Nanobody substitutions against A-type ATP synthase subunit E

The nanobody covered a patch of strands and loops on A-type ATP synthase subunit E from Methanocella arvoryzae, where hydrophobic side chains lay beside acidic residues on neighbouring helices. All structures and binding outcomes here were computed, and none was measured.

Target sequence: MGLDKVVKDIMDKAEADSRDITAKAAAEAAEIKKSAEAEAKQIIAAENARAEQAISKMRQRELSSAKLDVKKAKLNSEKDVLAETHEAFVRQLSTLPREKKADLLQKLVKLAKKDIPQGKIFTNAADADLVKDSGYEYGGNVKCIGGIVVTSVDGSVNLDYTFDSILEDVWTSSMKPVSDILFGSR

Starting nanobody: QVQLVESGGGMVQPGGSLRLSCAASGFTFRLYSMSWVRRAPGKGPEWVSTILRGAGFTNYADSVKGRFTISRDNAKNTLYLQMNSLKPEDTALYYCAAQRRPRSPPHWGQGTQVTVSS

Here is the predicted structure of the unmutated complex.
């Protein structure tokens, strides 16, 4: 009766319990794996999104820097052309034929006479002889491209008709129109 | 706004020295001829000195020639007047003036007082 049946019942129950424990362990392992795979997928997606965002920000910074560099290069080139244009005007004034310079100085003397009937006249050293018949006492040299300075007898009225001053006034009033012709309006 | 602000005035004994400054703003300083003009008590304005925009030409009234030196610093937008060997007759309110073109009216400062007395 009895002992063989009791032993079999104990063994069958032990095997059933073993299969149940194994099945529960396998189910827990599968759930852990599924959760880990889902978490890994979320981590990869988040890192890909961060990488894309970082690349976009870096590209934006690189484009902004490149646009600034192009603008600076263009402004420097325009500045150089305007400076060369100004130097060309200075050279033209410095190399005026003597007859034209004498004519211009005579016109400036006439203008000065309207305000200062008597006084002193100043020129650069090279042009002193061109104004010897001006009706003014020669007062000395001034450092200039050309033109005249005229002072009243007591010195209280001073007329600066140097080519340097006239060019600067014309250049300042003409810089935008000259820039627009050379580079176009913005 | 164009502004000219004089400073450096004060009281000094005869034979002393002062340096006046005129700080300029609101215009392109280097393009202007600059002058000092003074007004003594009970008298009209008296021209003292002029420096042209290139700083290569200076001129002085006979009464101050050899004693006063006008100068400018275009980087600092400042005009100066160095006054040496001061006399009681130099006592006046000293103004700076800025003029762009020969026929244009000048811009004036408020003045700084110089008093030379024993």
């Amino acid at each position: 009766m009895g002992l063989d049946k009791v032993v079999k019942d104990i063994m069958d129950k032990a095997e059933a319990d073993s299969r149940d424990i194994t099945a529960k362990a396998a189910a827990e392992a599968a759930e852990i794996k599924k959760s880990a795979e889902a978490e890994a997928k979320q981590i990869i997606a988040a890192e890909n999104a961060r990488a894309e965002q970082a690349i976009s920000k870096m590209r934006q910074r690189e484009l902004s820097s490149a646009k600034l560099d192009v603008k600076k290069a263009k402004l420097n080139s325009e500045k150089d052309v305007l400076a060369e244009t100004h130097e060309a005007f200075v050279r033209q004034l410095s190399t005026l034929p003597r007859e034209k310079k004498a004519d211009l100085l005579q016109k400036l003397v006439k203008l000065a006479k309207k305000d200062i009937p008597q006084g002193k006249i100043f020129t650069n050293a090279a042009d002193a002889d061109l104004v010897k018949d001006s009706g003014y006492e020669y007062g000395g040299n001034v450092k200039c491209i050309g033109g005249i300075v005229v002072t009243s007898v007591d010195g209280s009225v001073n007329l600066d008709y140097t080519f340097d001053s006239i060019l600067e006034d014309v250049w300042t009033s003409s810089m935008k129109p000259v820039s627009d012709i050379l580079f176009g309006s913005r | 706004q164009v502004q000219l602000v004089e400073s450096g005035g004060g009281m000094v004994q005869p034979g002393g020295s002062l340096r006046l400054s005129c700080a300029a703003s609101g215009f392109t300083f280097r393009l202007y001829s600059m002058s000092w003009v003074r007004r003594a008590p009970g008298k009209g304005p008296e021209w003292v000195s002029t420096i042209l925009r290139g700083a290569g030409f200076t001129n002085y009234a006979d009464s101050v020639k050899g004693r006063f030196t006008i100068s400018r610093d275009n980087a600092k937008n400042t005009l100066y007047l160095q006054m040496n060997s001061l006399k009681p007759e130099d006592t006046a309110l000293y103004y700076c003036a800025a003029q762009r073109r020969p026929r244009s009216p000048p811009h004036w400062g408020q003045g700084t007082q110089v008093t030379v007395s024993s």

Numbering runs sequentially along each chain, not by an antibody scheme. Initially, the binder's CDR2 laid Leu52 and Phe57 around target Val149, while arginines from all three CDRs paired with the target's Asp115, Glu168 and Asp169. Each candidate was made from the baseline, the best design so far, and compared with it.

The Arg53→Tyr mutant was predicted to bind less avidly than the baseline. In CDR2, tyrosine still rested against target Ser165 but lacked the charge for arginine's salt bridge to target Asp169. New hydrogen bonds elsewhere, including one from binder Arg30 to target Thr172, apparently did not compensate.

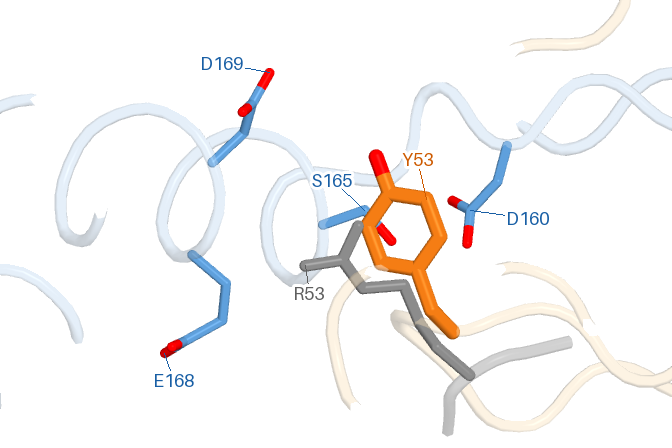
Arg53→Tyr, with the old side chain gray, the new one orange, and target Asp160, Ser165, Glu168 and Asp169 blue. Throughout, dashed lines are the polar contacts of just the one model drawn; only those that persist from model to model count as bonds in the text.

Next came Arg53→Gln with Arg103→Gly, which tended to leave modelled binding alone. Gln53 settled against target Asp160, and the salt bridges from position 53 to target Asp169 and from CDR3 position 103 to target Asp115 disappeared. Lost charge was therefore probably not the whole explanation for the tyrosine result. The starting design remained the baseline.

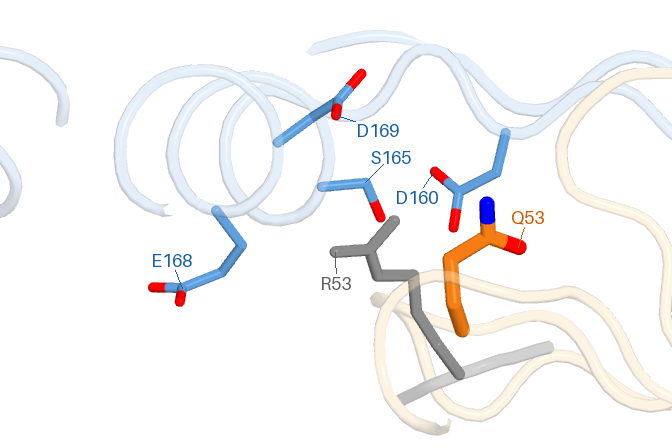
Arg53→Gln near target Asp160, Ser165, Glu168 and Asp169.

Following Phe57→Leu and Asn59→Ser in CDR2, predicted binding was far weaker, and the nanobody could not be placed reliably. Phe57 had covered the target's Phe122, Val142, Val149 and Thr151, whereas Asn59 had only grazed the surface. Losing the broad aromatic ring seemed the likelier cause, although the substitutions were not separated.

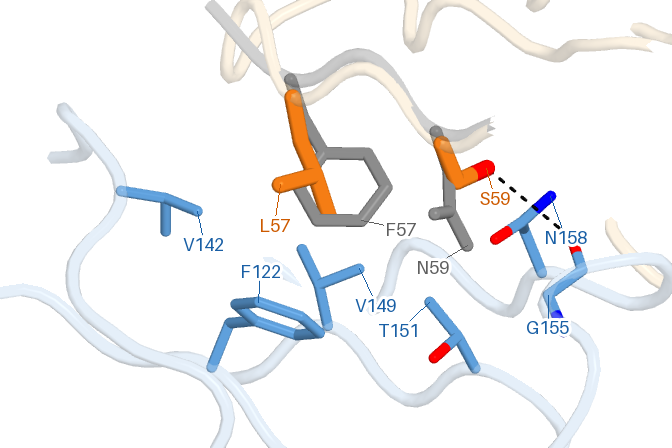
Phe57→Leu and Asn59→Ser with target Phe122, Val142, Val149, Thr151 and Asn158.

For Phe57→Met, the computed verdict was an impaired binder. The pose shifted, and methionine lay against target Lys143, Cys144 and Asp164, away from the patch the ring had covered. Binder Arg100 also lost its salt bridge to target Asp169. A flexible hydrophobic chain seemed unable to anchor the loop as phenylalanine had.

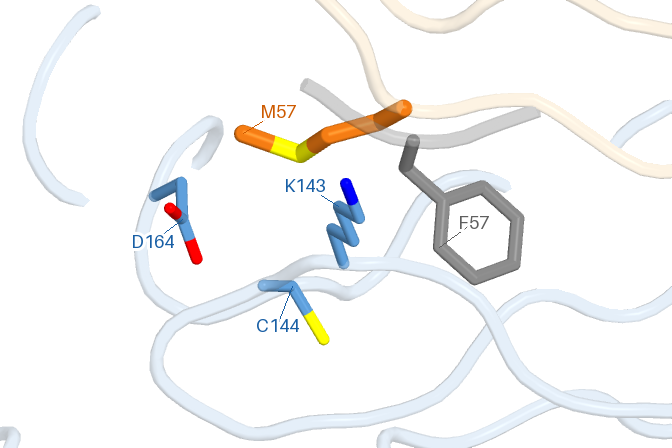
Phe57→Met near target Lys143, Cys144 and Asp164, with the old binder laid onto the new pose.

The Leu52→Lys mutant was expected to bind far less avidly than the baseline. Leucine had sat against target Val149 and Asp160, and with lysine no dependable pose emerged. Despite the nearby acid, a long charged side chain was probably hard to accommodate beside the valine.

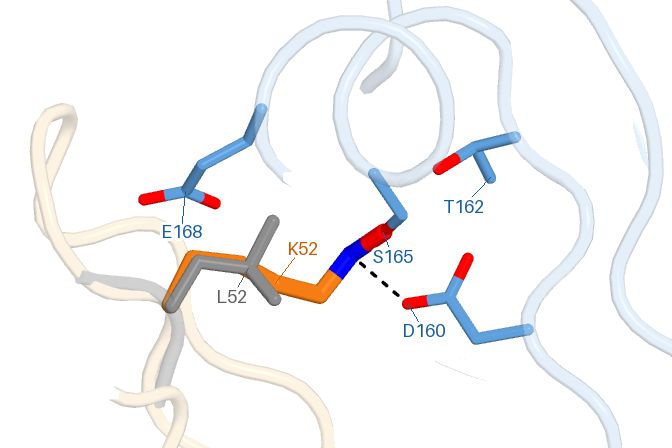
Leu52→Lys near target Asp160, Thr162, Ser165 and Glu168, with the old binder laid onto the new pose.

The next substitution, Ala55→Gly in CDR2, tended to leave predicted binding alone and was not kept. Neither residue made a lasting contact with the target, so removing the methyl group seemed to matter little here.

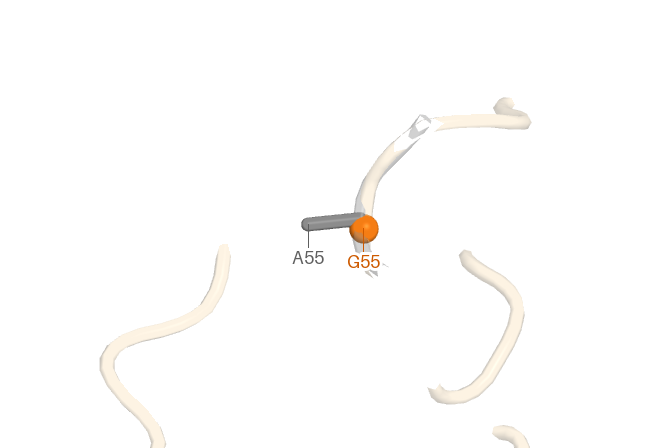
Ala55→Gly, with no target residue close enough to draw.

Following Ser33→Gln in CDR1 and Arg103→His in CDR3, the nanobody was predicted to bind more strongly. Gln33 brushed target Asn158, where serine had made no steady contact. His103 replaced the salt bridge to target Asp115 with a hydrogen bond and close packing, both of which suit an imidazole ring. Either substitution could have helped, and both entered the baseline.

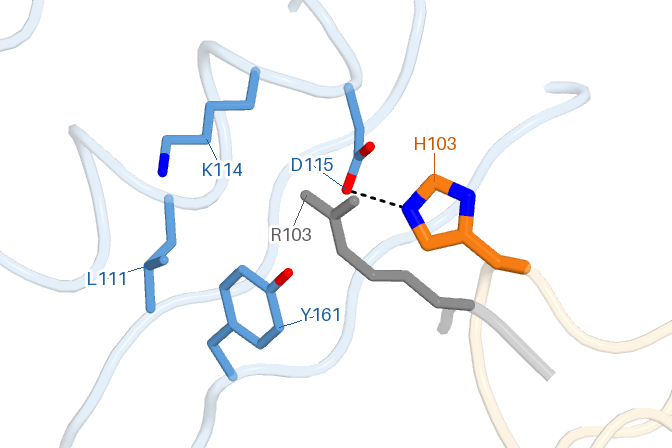
Arg103→His among target Leu111, Lys114, Asp115 and Tyr161.

For Gln33→Leu with Pro102→Ile, the modelled verdict was an impaired binder. Leu33 still skimmed target Asn158 but had no amide to offer it. In CDR3, Ile102 kept proline's contact with target Leu159 and added Val157. Binder Lys65 also came near target Lys120, so repulsion or the lost polarity may have outweighed the extra packing.

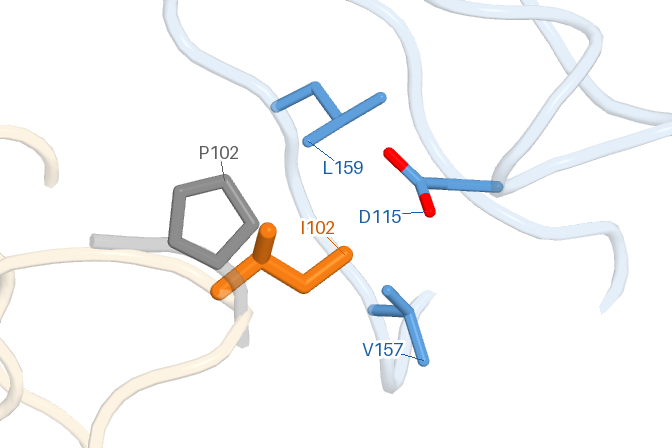
Pro102→Ile beside target Asp115, Val157 and Leu159.

The mutant carrying Thr50→Gln and Pro102→Tyr was predicted to bind less avidly than the baseline. Framework position 50 stayed against target Asn158 and gained a hydrogen bond to it, while Tyr102 extended beyond target Leu159 to Asp115 and Val157. Binder Arg53 lost a hydrogen bond to target Ser165, but the otherwise richer contacts did not explain the decline.

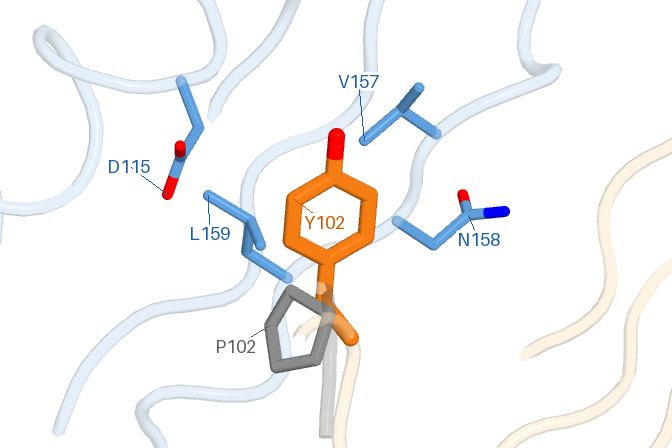
Pro102→Tyr beside target Asp115, Val157, Asn158 and Leu159.

Then came Leu52→Tyr with His103→Lys, which worsened computed binding greatly and left no trustworthy pose. Leu52 had lain against target Val149 and Asp160, and His103 had hydrogen-bonded to target Asp115. Since position 103 had already accepted arginine, crowding by the larger residue at 52 was the more plausible cause.

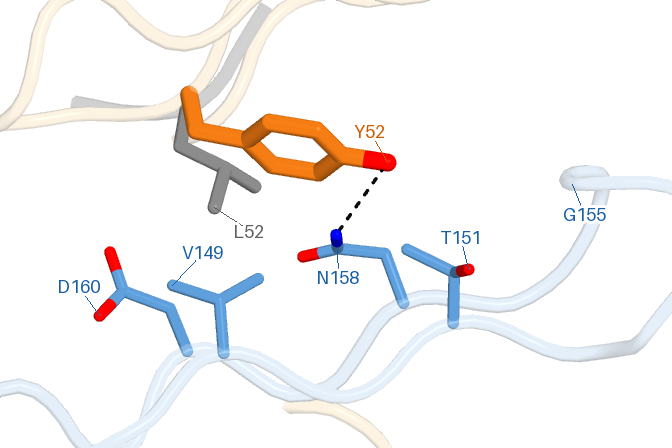
Leu52→Tyr with target Val149, Thr151, Asn158 and Asp160.

Following Ala55→Gly, now made on the baseline containing Gln33 and His103, predicted binding was slightly stronger, and glycine was kept. Here alanine had lightly touched target Val142, Lys143 and Thr162, while glycine held no contact. The contacts did not account for the gain, though a freer backbone may have helped.

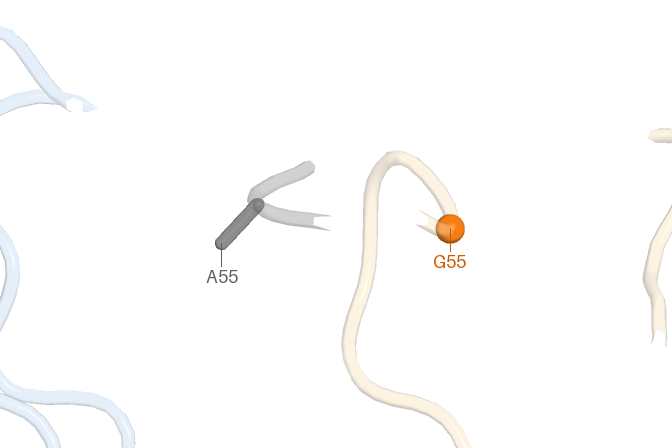
Ala55→Gly, with the old binder laid onto the new pose and no target residue near enough to draw.

For Gly56→Asn, the computed verdict was an improved binder. Glycine had made no steady contact, whereas asparagine rested on target Val142 and hydrogen-bonded to the backbone of Lys143. The short amide probably fastened CDR2 to this target loop, right beside the Phe57 patch. Asn56 joined the baseline.

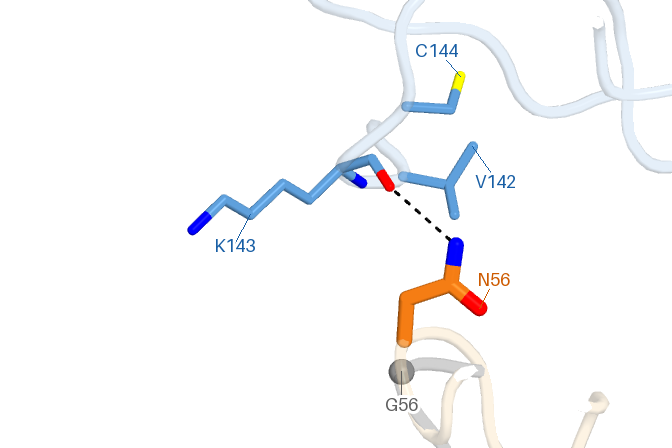
Gly56→Asn beside target Val142, Lys143 and Cys144.

The mutant with Leu31→Glu and Leu52→Ala was expected to bind much as the baseline did, and was not kept. In CDR1, Glu31 gave up leucine's contact with target Glu168, as like charges might. Ala52 retained target Asp160 but lost Val149, and binder Arg30 moved its salt bridge from target Glu168 to Asp169. In this pairing, position 52 appeared to tolerate a smaller side chain.

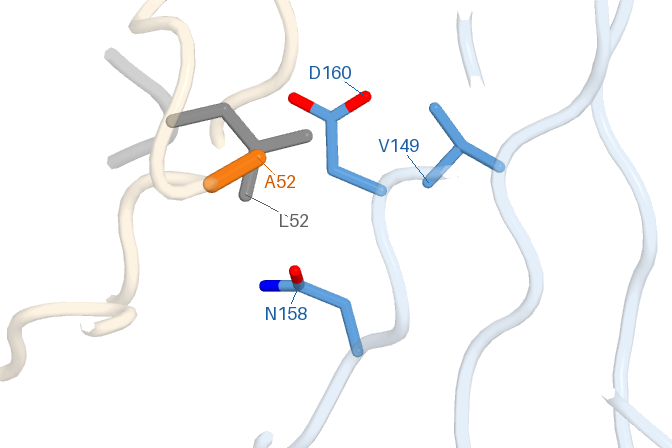
Leu52→Ala near target Val149, Asn158 and Asp160.

Another candidate combined Asn56→Lys with His103→Gly, which tended to leave modelled binding alone. Lys56 stayed on target Val142 and traded the Lys143 backbone bond for a salt bridge to Asp160 and hydrogen bonds to Thr162 and Ser165. Gly103 let go of target Asp115, and binder Phe57 lost target Val142. Gains and losses may have cancelled, and the baseline stood.

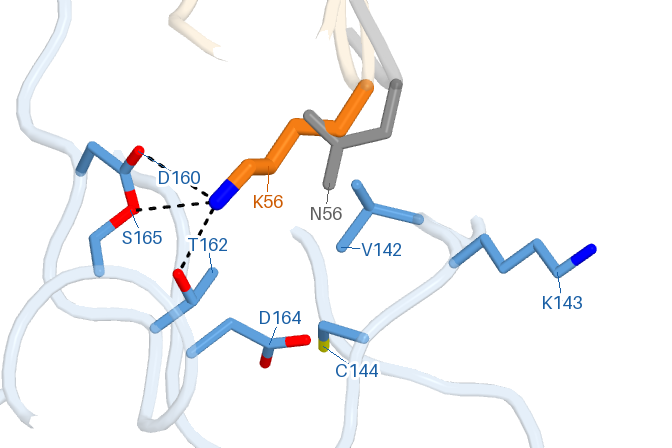
Asn56→Lys among target Val142, Lys143, Asp160, Thr162 and Ser165.

Following Pro102→Val and Ser104→Asp in CDR3, the nanobody was predicted to bind slightly more strongly, and both were carried forward. Valine lay against target Leu159 just as proline had, and neither residue at 104 engaged the target steadily. The contacts left this small gain unexplained.

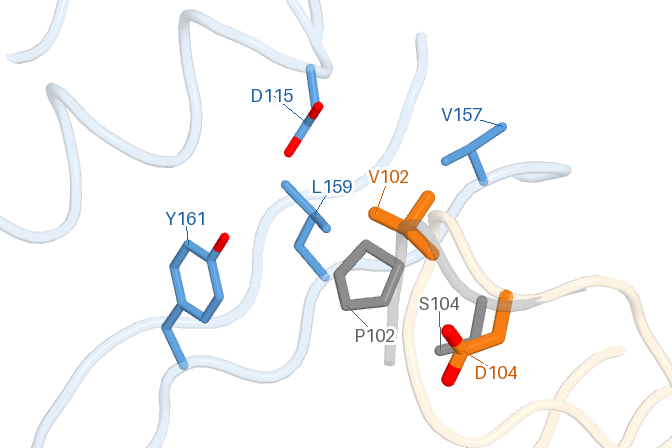
Pro102→Val and Ser104→Asp with target Asp115, Val157, Leu159 and Tyr161.

For Gln33→Ser with His103→Arg, the modelled verdict was an equivalent binder, so the baseline stayed. Serine lost the hydrogen bond that Gln33 by then made to the backbone of target Asn158, but binder Asn59 gained one to that residue. Arg103 restored the salt bridge to target Asp115. Reversing this earlier improvement had little effect, suggesting that its value depended on the surrounding sequence.

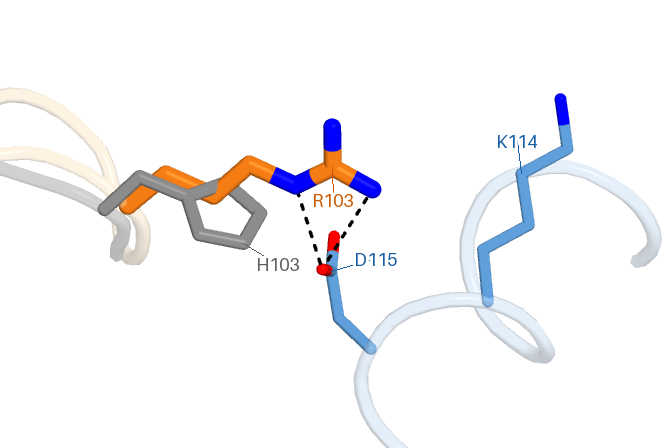
His103→Arg beside target Lys114 and Asp115.

The mutant with Thr50→Ser and Val102→Trp was expected to bind about as the baseline did, and was not adopted. Tryptophan kept target Leu159, reached Val157 and hydrogen-bonded to Asp115, while binder His103 ceased packing against that aspartate. The smaller Ser50 only grazed target Asn158. These losses may have offset whatever the large ring added.

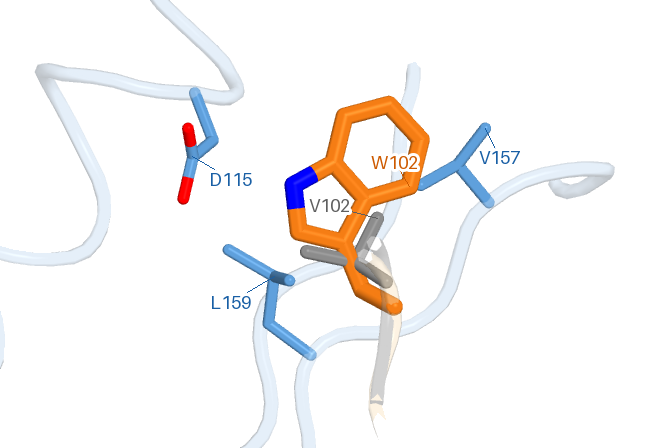
Val102→Trp near target Asp115, Val157 and Leu159.

Pairing Val102→Pro with His103→Arg tended to leave predicted binding alone, and the baseline was unchanged. Proline preserved the contact with target Leu159, and arginine met target Asp115 through a salt bridge in place of histidine's hydrogen bond and packing. Either CDR3 arrangement seemed to suit this surface.

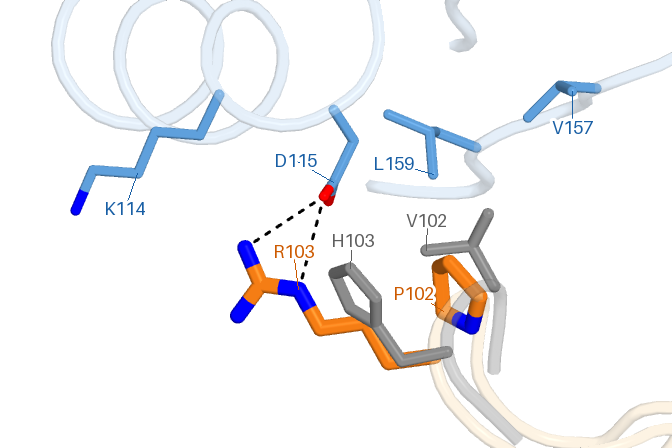
Val102→Pro and His103→Arg with target Lys114, Asp115, Val157 and Leu159.

The best design overall carried Ser33→Gln, Ala55→Gly, Gly56→Asn, Pro102→Val, Arg103→His and Ser104→Asp. It was predicted to bind far better than the starting nanobody, and its interface was modelled with confidence.

Final nanobody: QVQLVESGGGMVQPGGSLRLSCAASGFTFRLYQMSWVRRAPGKGPEWVSTILRGGNFTNYADSVKGRFTISRDNAKNTLYLQMNSLKPEDTALYYCAAQRRVHDPPHWGQGTQVTVSS

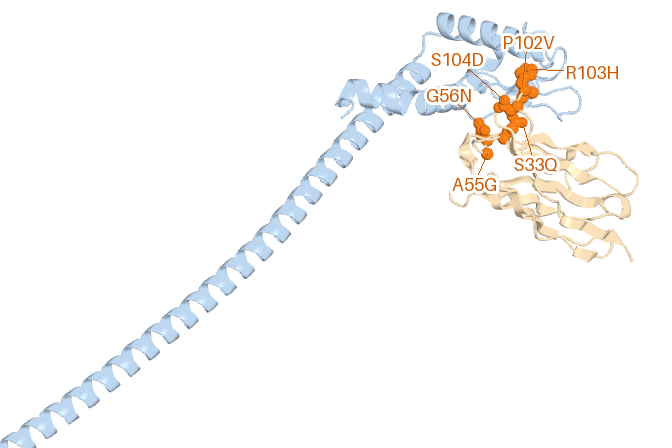
The whole final complex, with the target pale blue, the binder pale orange and side chains that differ from the start as orange spheres.

The predictions favored a binder anchored through CDR2. They preferred phenylalanine at 57 over the target's Phe122, Val142, Val149 and Thr151, and a nonpolar residue no larger than leucine at 52. At 56 they favored a side chain able to rest on target Val142 while making polar contacts, with asparagine giving the clearest gain from a single substitution. Glycine at 55 helped slightly in one background.

Around that core, the favored design set Arg30, Arg53 and Arg100 against the target's acidic Glu168 and Asp169, and Gln33 and Thr50 against target Asn158. Valine or proline at 102 sufficed to cover target Leu159, and histidine or arginine at 103 suited target Asp115, although that contact could be given up in some pairings. The predictions argued against replacing the Phe57 ring with an aliphatic chain, placing a long charged or bulky residue at 52, or putting tyrosine at 53. Larger residues at 102, always tested alongside another substitution, added contacts without improving predicted binding.